# Shaping a nanobody against an AraC-type domain

The target is an AraC-type arabinose-binding/dimerisation domain-containing protein from a Chloroflexota bacterium: MEHEEPKRRQPEERFAGSEHLFDLLASADGLRKEAEPARQGHRQITLFHHGGLSVVLFDFEAGGRLSDHSADGVVAIQTIGGMIDVATREATRELPAGSLLVLEPNVVHEVVARAPSQMLLTVHLRHD

The starting nanobody is: EVQLVESGGGLVQAGGSLRLSCVASGIDLDSDEVAWYRQPPGNERDWVATIFVAILDSADSVKGRFTVSRDNAKNTLYLQMNSLEPEDTATYYCWDDNPGIWGQGTLVTVSS

The two are predicted to dock like this:
Amino acid sequence: MEHEEPKRRQPEERFAGSEHLFDLLASADGLRKEAEPARQGHRQITLFHHGGLSVVLFDFEAGGRLSDHSADGVVAIQTIGGMIDVATREATRELPAGSLLVLEPNVVHEVVARAPSQMLLTVHLRHD
Amino acid sequence: EVQLVESGGGLVQAGGSLRLSCVASGIDLDSDEVAWYRQPPGNERDWVATIFVAILDSADSVKGRFTVSRDNAKNTLYLQMNSLEPEDTATYYCWDDNPGIWGQGTLVTVSS
Repeated sequence: MEHEEPKRRQPEERFAGSEHLFDLLASADGLRKEAEPARQGHRQITLFHHGGLSVVLFDFEAGGRLSDHSADGVVAIQTIGGMIDVATREATRELPAGSLLVLEPNVVHEVVARAPSQMLLTVHLRHD
Repeated sequence: EVQLVESGGGLVQAGGSLRLSCVASGIDLDSDEVAWYRQPPGNERDWVATIFVAILDSADSVKGRFTVSRDNAKNTLYLQMNSLEPEDTATYYCWDDNPGIWGQGTLVTVSS
């Protein structure tokens, strides 16, 4: 079987080192240009992972969405560009660029992008 | 090296259930996206469901019937398939978005 070339560096190489600097907009542009079609209108990459902490960048097409989900940990949602809606049982909140929403553990939420958008998701799982 | 090994496929009656497993090595499931795809006979592979960190998502055609889950201690991704229909007949593949590696697949046949 022919060995496929990875589209990204392996995890052990990608997360190595003690300092990690990202240009979020450049990284999002890279996601947008990937050859495979976006699933449900989004592409994502884990920028950093250590212990229970993950930092994930999303690139959304207009109408792209993440269905209802929750985490056993604190979730911070930052809109880098565009406009996303985050729906919880309490409300649907509009998050234009520059918004930060923090959710306590186990809050169920859905994300829908109204326009092409970039979102940074930081998750710290409570139980590692 | 990343390796993905699927199991649990088989023949099942319509309305029945199956649980598929995908054992991962060379990758930490809580640091990257892993997903289930399926390829019906004579068709292209279709996305079924994804787990990514704490995010679970699935195709509209399987919502409410299929549930993806993960056991980090065993580095294993699961697909619980309920209320199976003949249209669910396919080879089911586990996939890692990075580096873009597929397992060899497990065949699910749903008879009417």

The site on the target combines a basic stretch (K7, R8, R14), strands bearing polar and hydrophobic side chains (Q44, T46, H49, V56, F58), and loops around R39 and H69. Residues are numbered sequentially along each chain, without an antibody scheme, and every change is to the binder. All structures and binding effects here are computed predictions, and none is measured in a laboratory.

## Trial 1

What does E33->L do in CDR1? It ranks far worse, and the starting sequence remains the working design. E33 forms a salt bridge with target R39 and a hydrogen bond with target Q44. Leucine can make neither, which may be why the variant cannot be placed reliably.

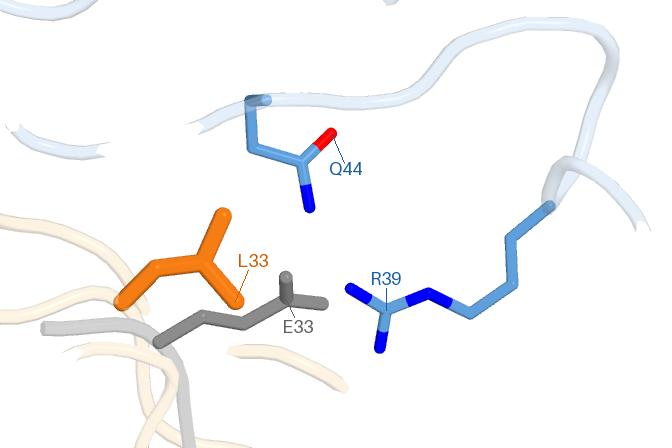
E33->L, with the old side chain gray, the new one orange, and target R39 and Q44 blue. The close-ups each come from a single predicted structure, whose polar contacts are dashed; the description keeps to bonds found in a majority of the models.

## Trial 2

How do F52->V, L56->S and D57->W fare in CDR2? They rank higher and enter the working design. Position 57 trades a hydrogen bond to target S67 for packing against target H42, Q44 and L66. V52 keeps only target V56, and position 56 stays peripheral. The broad indole plausibly outweighs losses such as E33's salt bridge, though no change is isolated.

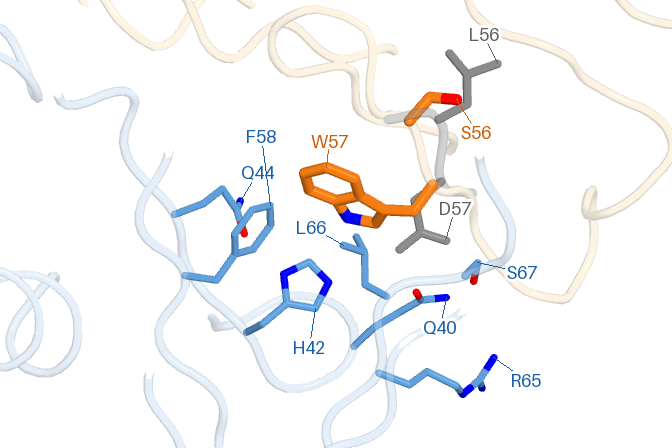
D57->W and L56->S with target H42, Q44, L66 and S67.

## Trial 3

What about E33->Q, S56->N and P99->Y? The ranking hardly moves, and they are set aside. Q33 keeps the hydrogen bond to target Q44, suggesting that polarity can serve without charge here. N56 remains marginal. Y99 reaches target H3 and Q10, but binder D32 loses its salt bridge to target R14.

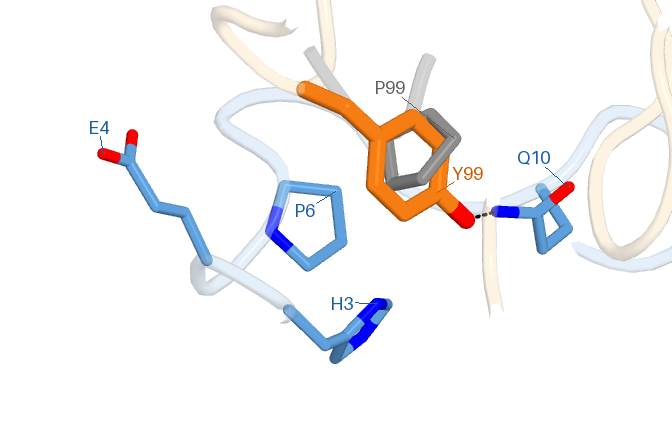
P99->Y with target H3, P6 and Q10.

## Trial 4

How does N98->D affect CDR3? It is inferior by the score and is dropped. N98 hydrogen-bonds to target Q10, whereas D98 bonds to the backbone of target K7 and R8. An acid seems suited to these basic neighbours, so the contacts leave the decline unexplained.

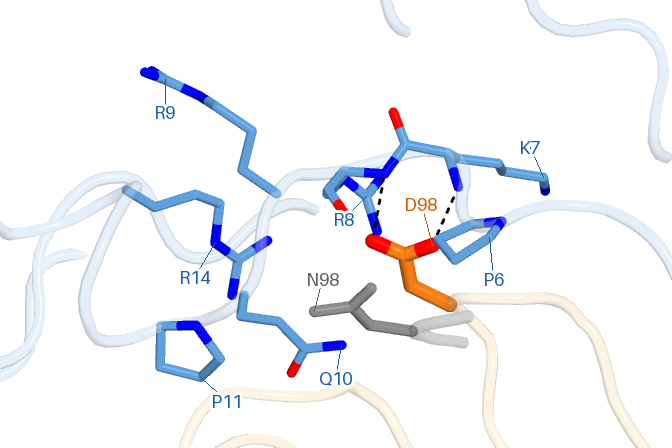
N98->D with target K7, R8, Q10 and R14.

## Trial 5

What follows from I55->R, W57->Q and I101->Y? By the model, this variant is far less likely to bind. No dependable arrangement emerges. In the working design, I55 rests against target H69 and L121, W57 covers its patch, and I101 only grazes target E4. Disrupted hydrophobic packing in CDR2 is a reasonable suspect.

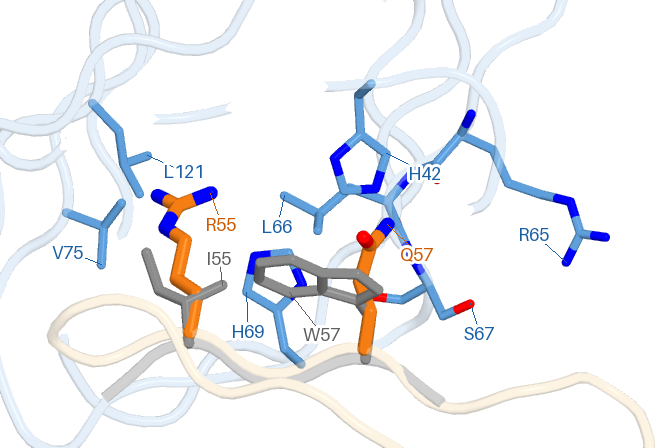
I55->R and W57->Q overlaid on the earlier design's pose, with target H42, L66, H69 and L121.

## Trial 6

Does P99->A matter in CDR3? It is predicted to be helpful, and the working design adopts it. Alanine gives up most of proline's contact with target P6, while binder V53 and W95 gain packing and D97 switches its salt bridge from target R8 to K7. A freer backbone may let the loop settle better.

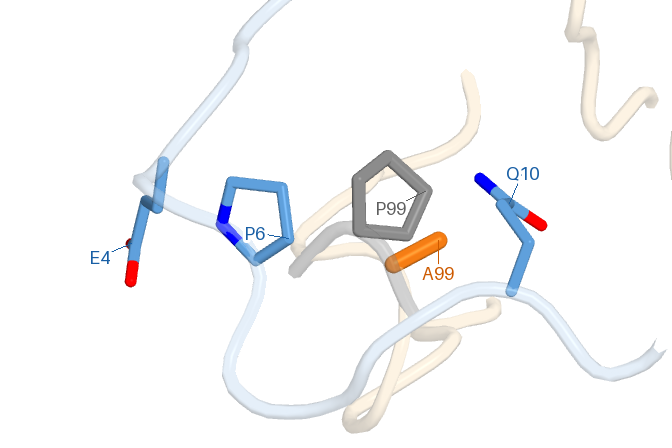
P99->A with target E4, P6 and Q10.

## Trial 7

Where do D32->L, V53->P and N98->D lead? The result is far superior by the score and becomes the working design. The binder repositions: P53 meets target H49, where valine lay against target S54 and V123, and L32 has no lasting partner. D98 retains backbone hydrogen bonds with target K7 and R8 and adds salt bridges to target R8 and R14. Binder E33 also pairs with that R8.

N98->D alone ranks lower in trial 4, so its value seems to depend on its surroundings. The gain here belongs to the combination.

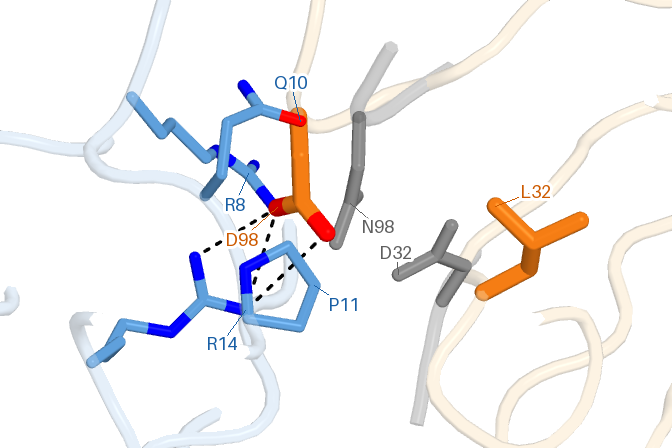
N98->D and D32->L with target R8, P11 and R14.

## Trial 8

What happens when E33->D shortens the acid? It is predicted to be harmless, but offers no gain and is not kept. Aspartate packs less, yet preserves the salt bridge to target R8 and hydrogen bonds to target Q44 and T46, apparently the more important job.

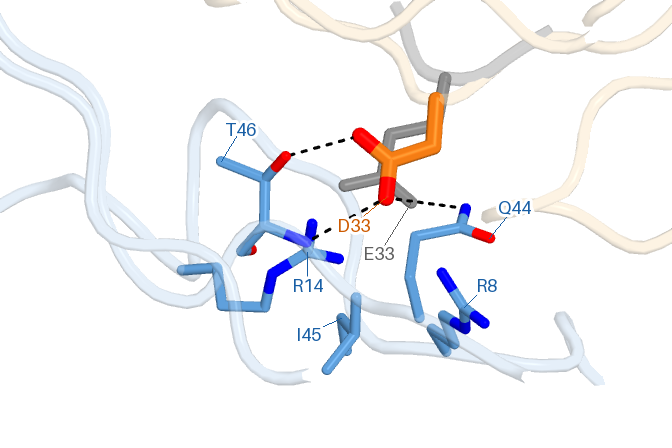
E33->D with target R8, Q44 and T46.

## Trial 9

How do P53->A, I55->E and D98->A compare? They rank far lower. A98 loses the salt bridges to target R8 and R14, A53 leaves target H49, and the binder moves. E55 gains a hydrogen bond to target H69 but brings charge beside hydrophobic target L121. Any of these could contribute.

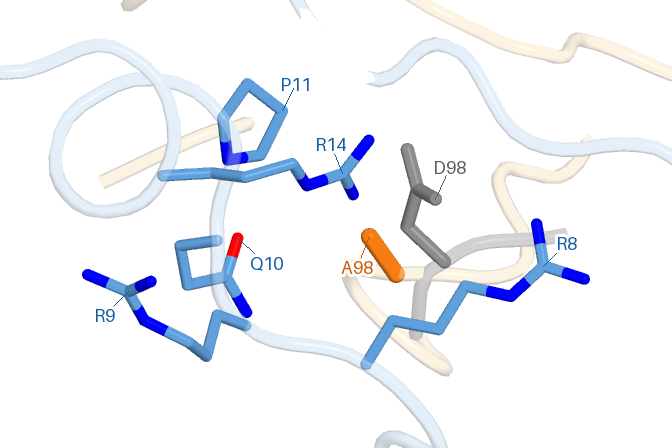
D98->A with target R8, P11 and R14.

## Trial 10

Does S31->N make a difference? It ranks about level, so serine stays. Asparagine keeps target P11 and reaches target F15, while binder D30 loses its hydrogen bond to target H49, perhaps an even trade.

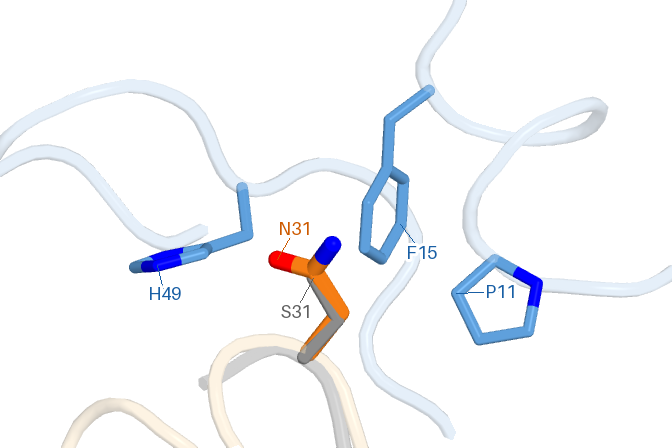
S31->N with target P11, F15 and H49.

## Trial 11

What does an aromatic ring bring in E33->F? The change is predicted to be very harmful, leaving the binder's placement uncertain. Phenylalanine cannot reproduce the acid's bonds to target R8, Q44 and T46. As with leucine, a hydrophobic group appears ill suited to this polar spot.

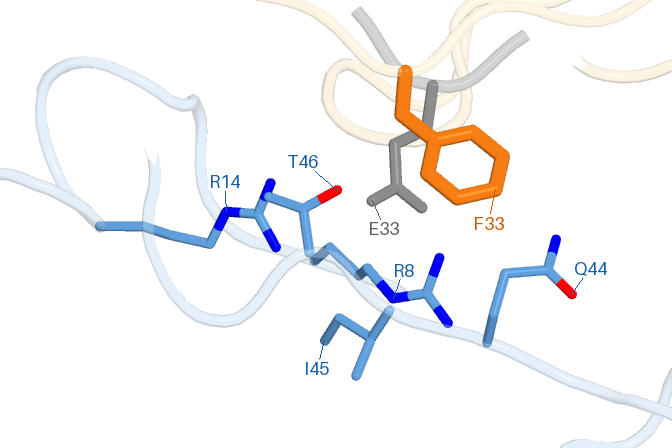
E33->F with target R8, Q44 and T46.

## Trial 12

What if D28->S, S31->N and E33->D come together? They roughly tie with the working design, which stands. Position 28 has no consistent partner before or after. N31 adds target F15 and D33 preserves the polar network, while binder D30 again lets go of target H49.

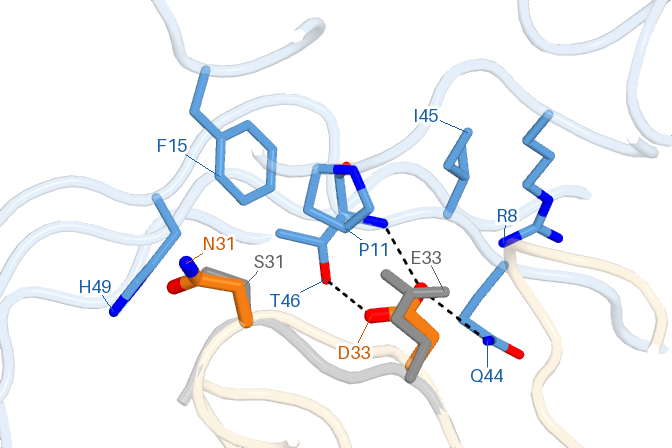
E33->D and S31->N with target R8, F15, Q44 and T46.

## Trial 13

How does the binder respond to D28->Y, D30->N and D97->G? It is far inferior by the score. G97 loses salt bridges to target K7 and R39 and a hydrogen bond to target Q44. N30 leaves target H49, while Y28 finds target Q10. Losing D97's network is a likely cause, though the other acids vanish with it.

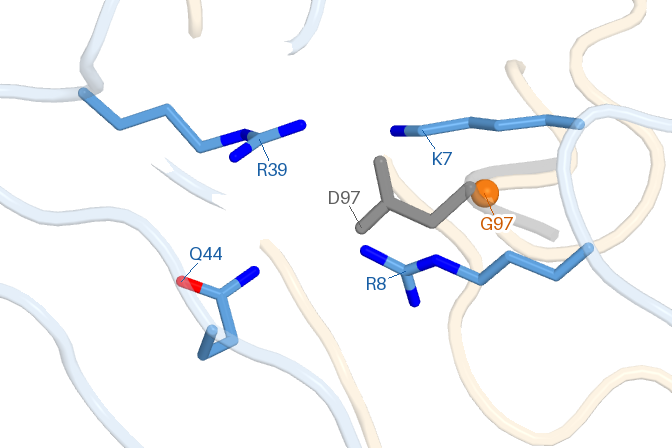
D97->G with target K7, R8, R39 and Q44.

## Trial 14

And D28->T with S31->N and E33->D? The ranking is essentially unchanged, and none is retained. Threonine, like serine, finds no regular partner at 28, while N31 and D33 repeat their contacts from trial 12.

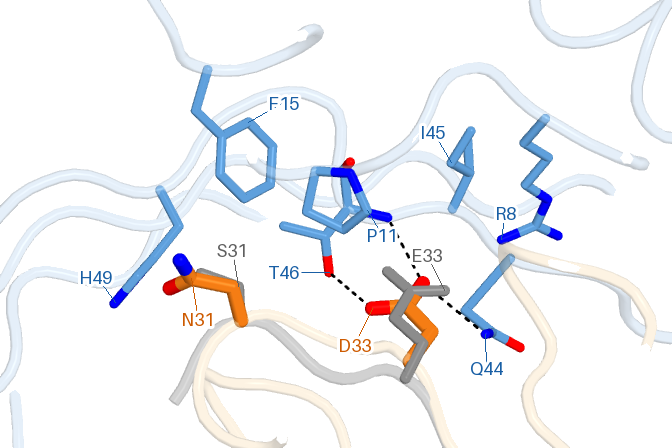
E33->D and S31->N with target R8, P11, F15 and T46.

## Trial 15

What does P53->A do alone? By the model, binding becomes far less likely. Alanine leaves target H49 and only brushes target S54, V56 and V123. The binder reorients, and E33 loses a hydrogen bond to target T46. Proline's ring may supply both bulk and a loop shape that this arrangement needs.

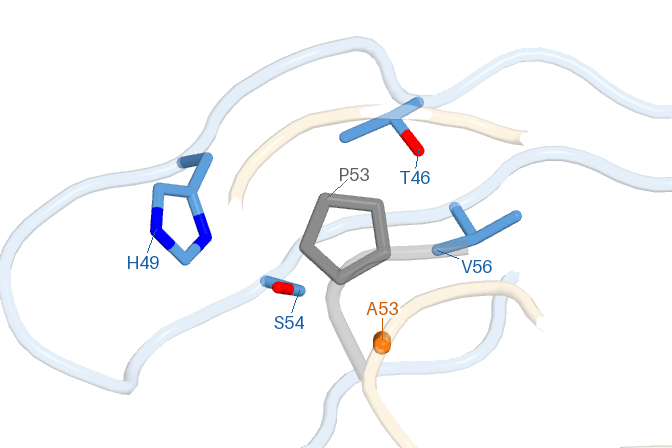
P53->A with target T46, H49, S54 and V56.

## Trial 16

Where do D28->Q, E33->D and I55->V land? They rank about even with the working design and are left out. Q28 skims target E12, and D33 maintains its polar bonds. V55 keeps target A71 but loses target H69, so a smaller hydrophobic residue seems tolerable in this company.

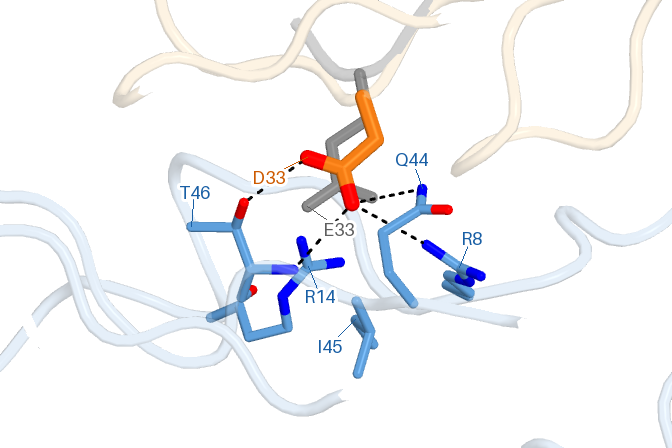
E33->D with target R8, Q44 and T46.

## Trial 17

What comes of L29->I in CDR1? It is predicted to be neutral, and leucine stays. Neither isomer engages the target persistently, which fits the outcome.

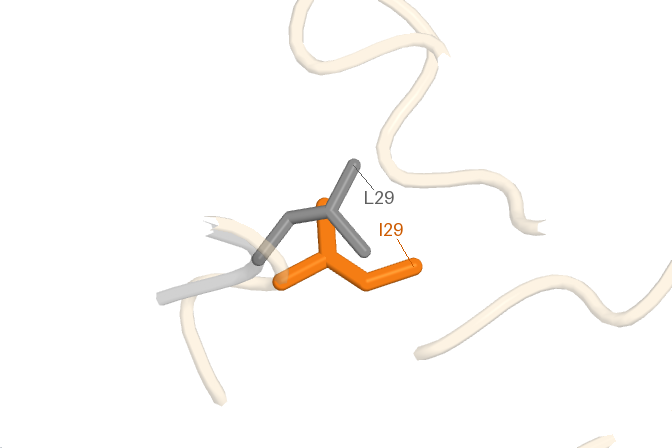
L29->I, with no target residue near enough to draw.

## Trial 18

How do W57->Q, A59->N and W95->R perform? They rank far worse. Q57 keeps target L66 but surrenders target H42, Q44 and F58, while position 59 stays marginal. R95 turns packing against target E36 into salt bridges with target E4 and E36, yet sits near the positive target R39. Lost aromatic packing and charge repulsion may both count.

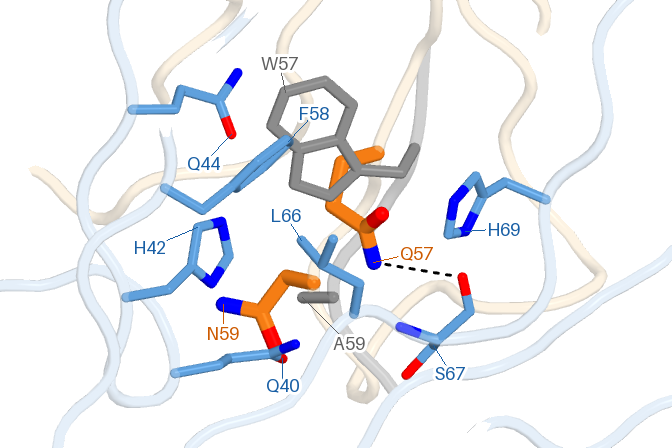
W57->Q and A59->N with target Q40, H42, Q44, F58 and L66.

## What the target wants

The best design comes from trial 7 and ranks far higher than the start, with a confidently predicted interface. It carries D32->L, F52->V, V53->P, L56->S, D57->W, N98->D and P99->A.

Its sequence is: EVQLVESGGGLVQAGGSLRLSCVASGIDLDSLEVAWYRQPPGNERDWVATIVPAISWSADSVKGRFTVSRDNAKNTLYLQMNSLEPEDTATYYCWDDDAGIWGQGTLVTVSS

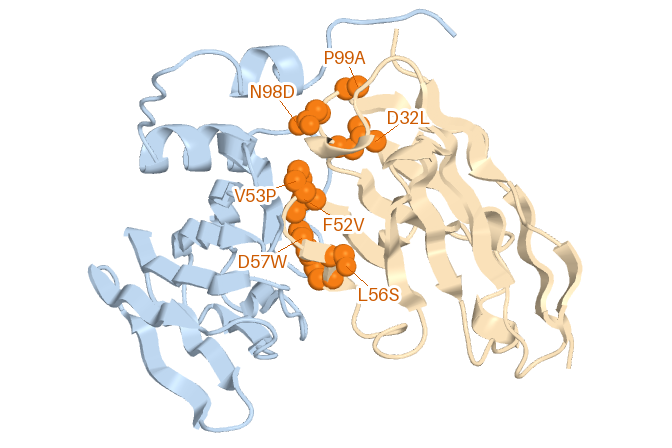
The final complex, with the target pale blue, the binder pale orange, and side chains that differ from the start as orange spheres.

The predictions favor acids facing the target's basic residues. Binder position 33 takes glutamate or aspartate to engage target R8, Q44 and T46. Binder D97 pairs with target K7 and R39, and binder D98 with target R8 and R14, although support for both comes from combined changes, and D98 is favored only in its later setting.

In CDR2, they favor proline at 53 against target H49, a hydrophobic residue at 55 near target A71, and tryptophan at 57 across target H42, Q44, F58 and L66. Binder positions 28, 29 and 31 appear to tolerate modest substitutions. The predictions argue against hydrophobic residues at 33, alanine at 53, and combinations that put charge at 55, replace W57 with glutamine, or strip the acids from CDR3.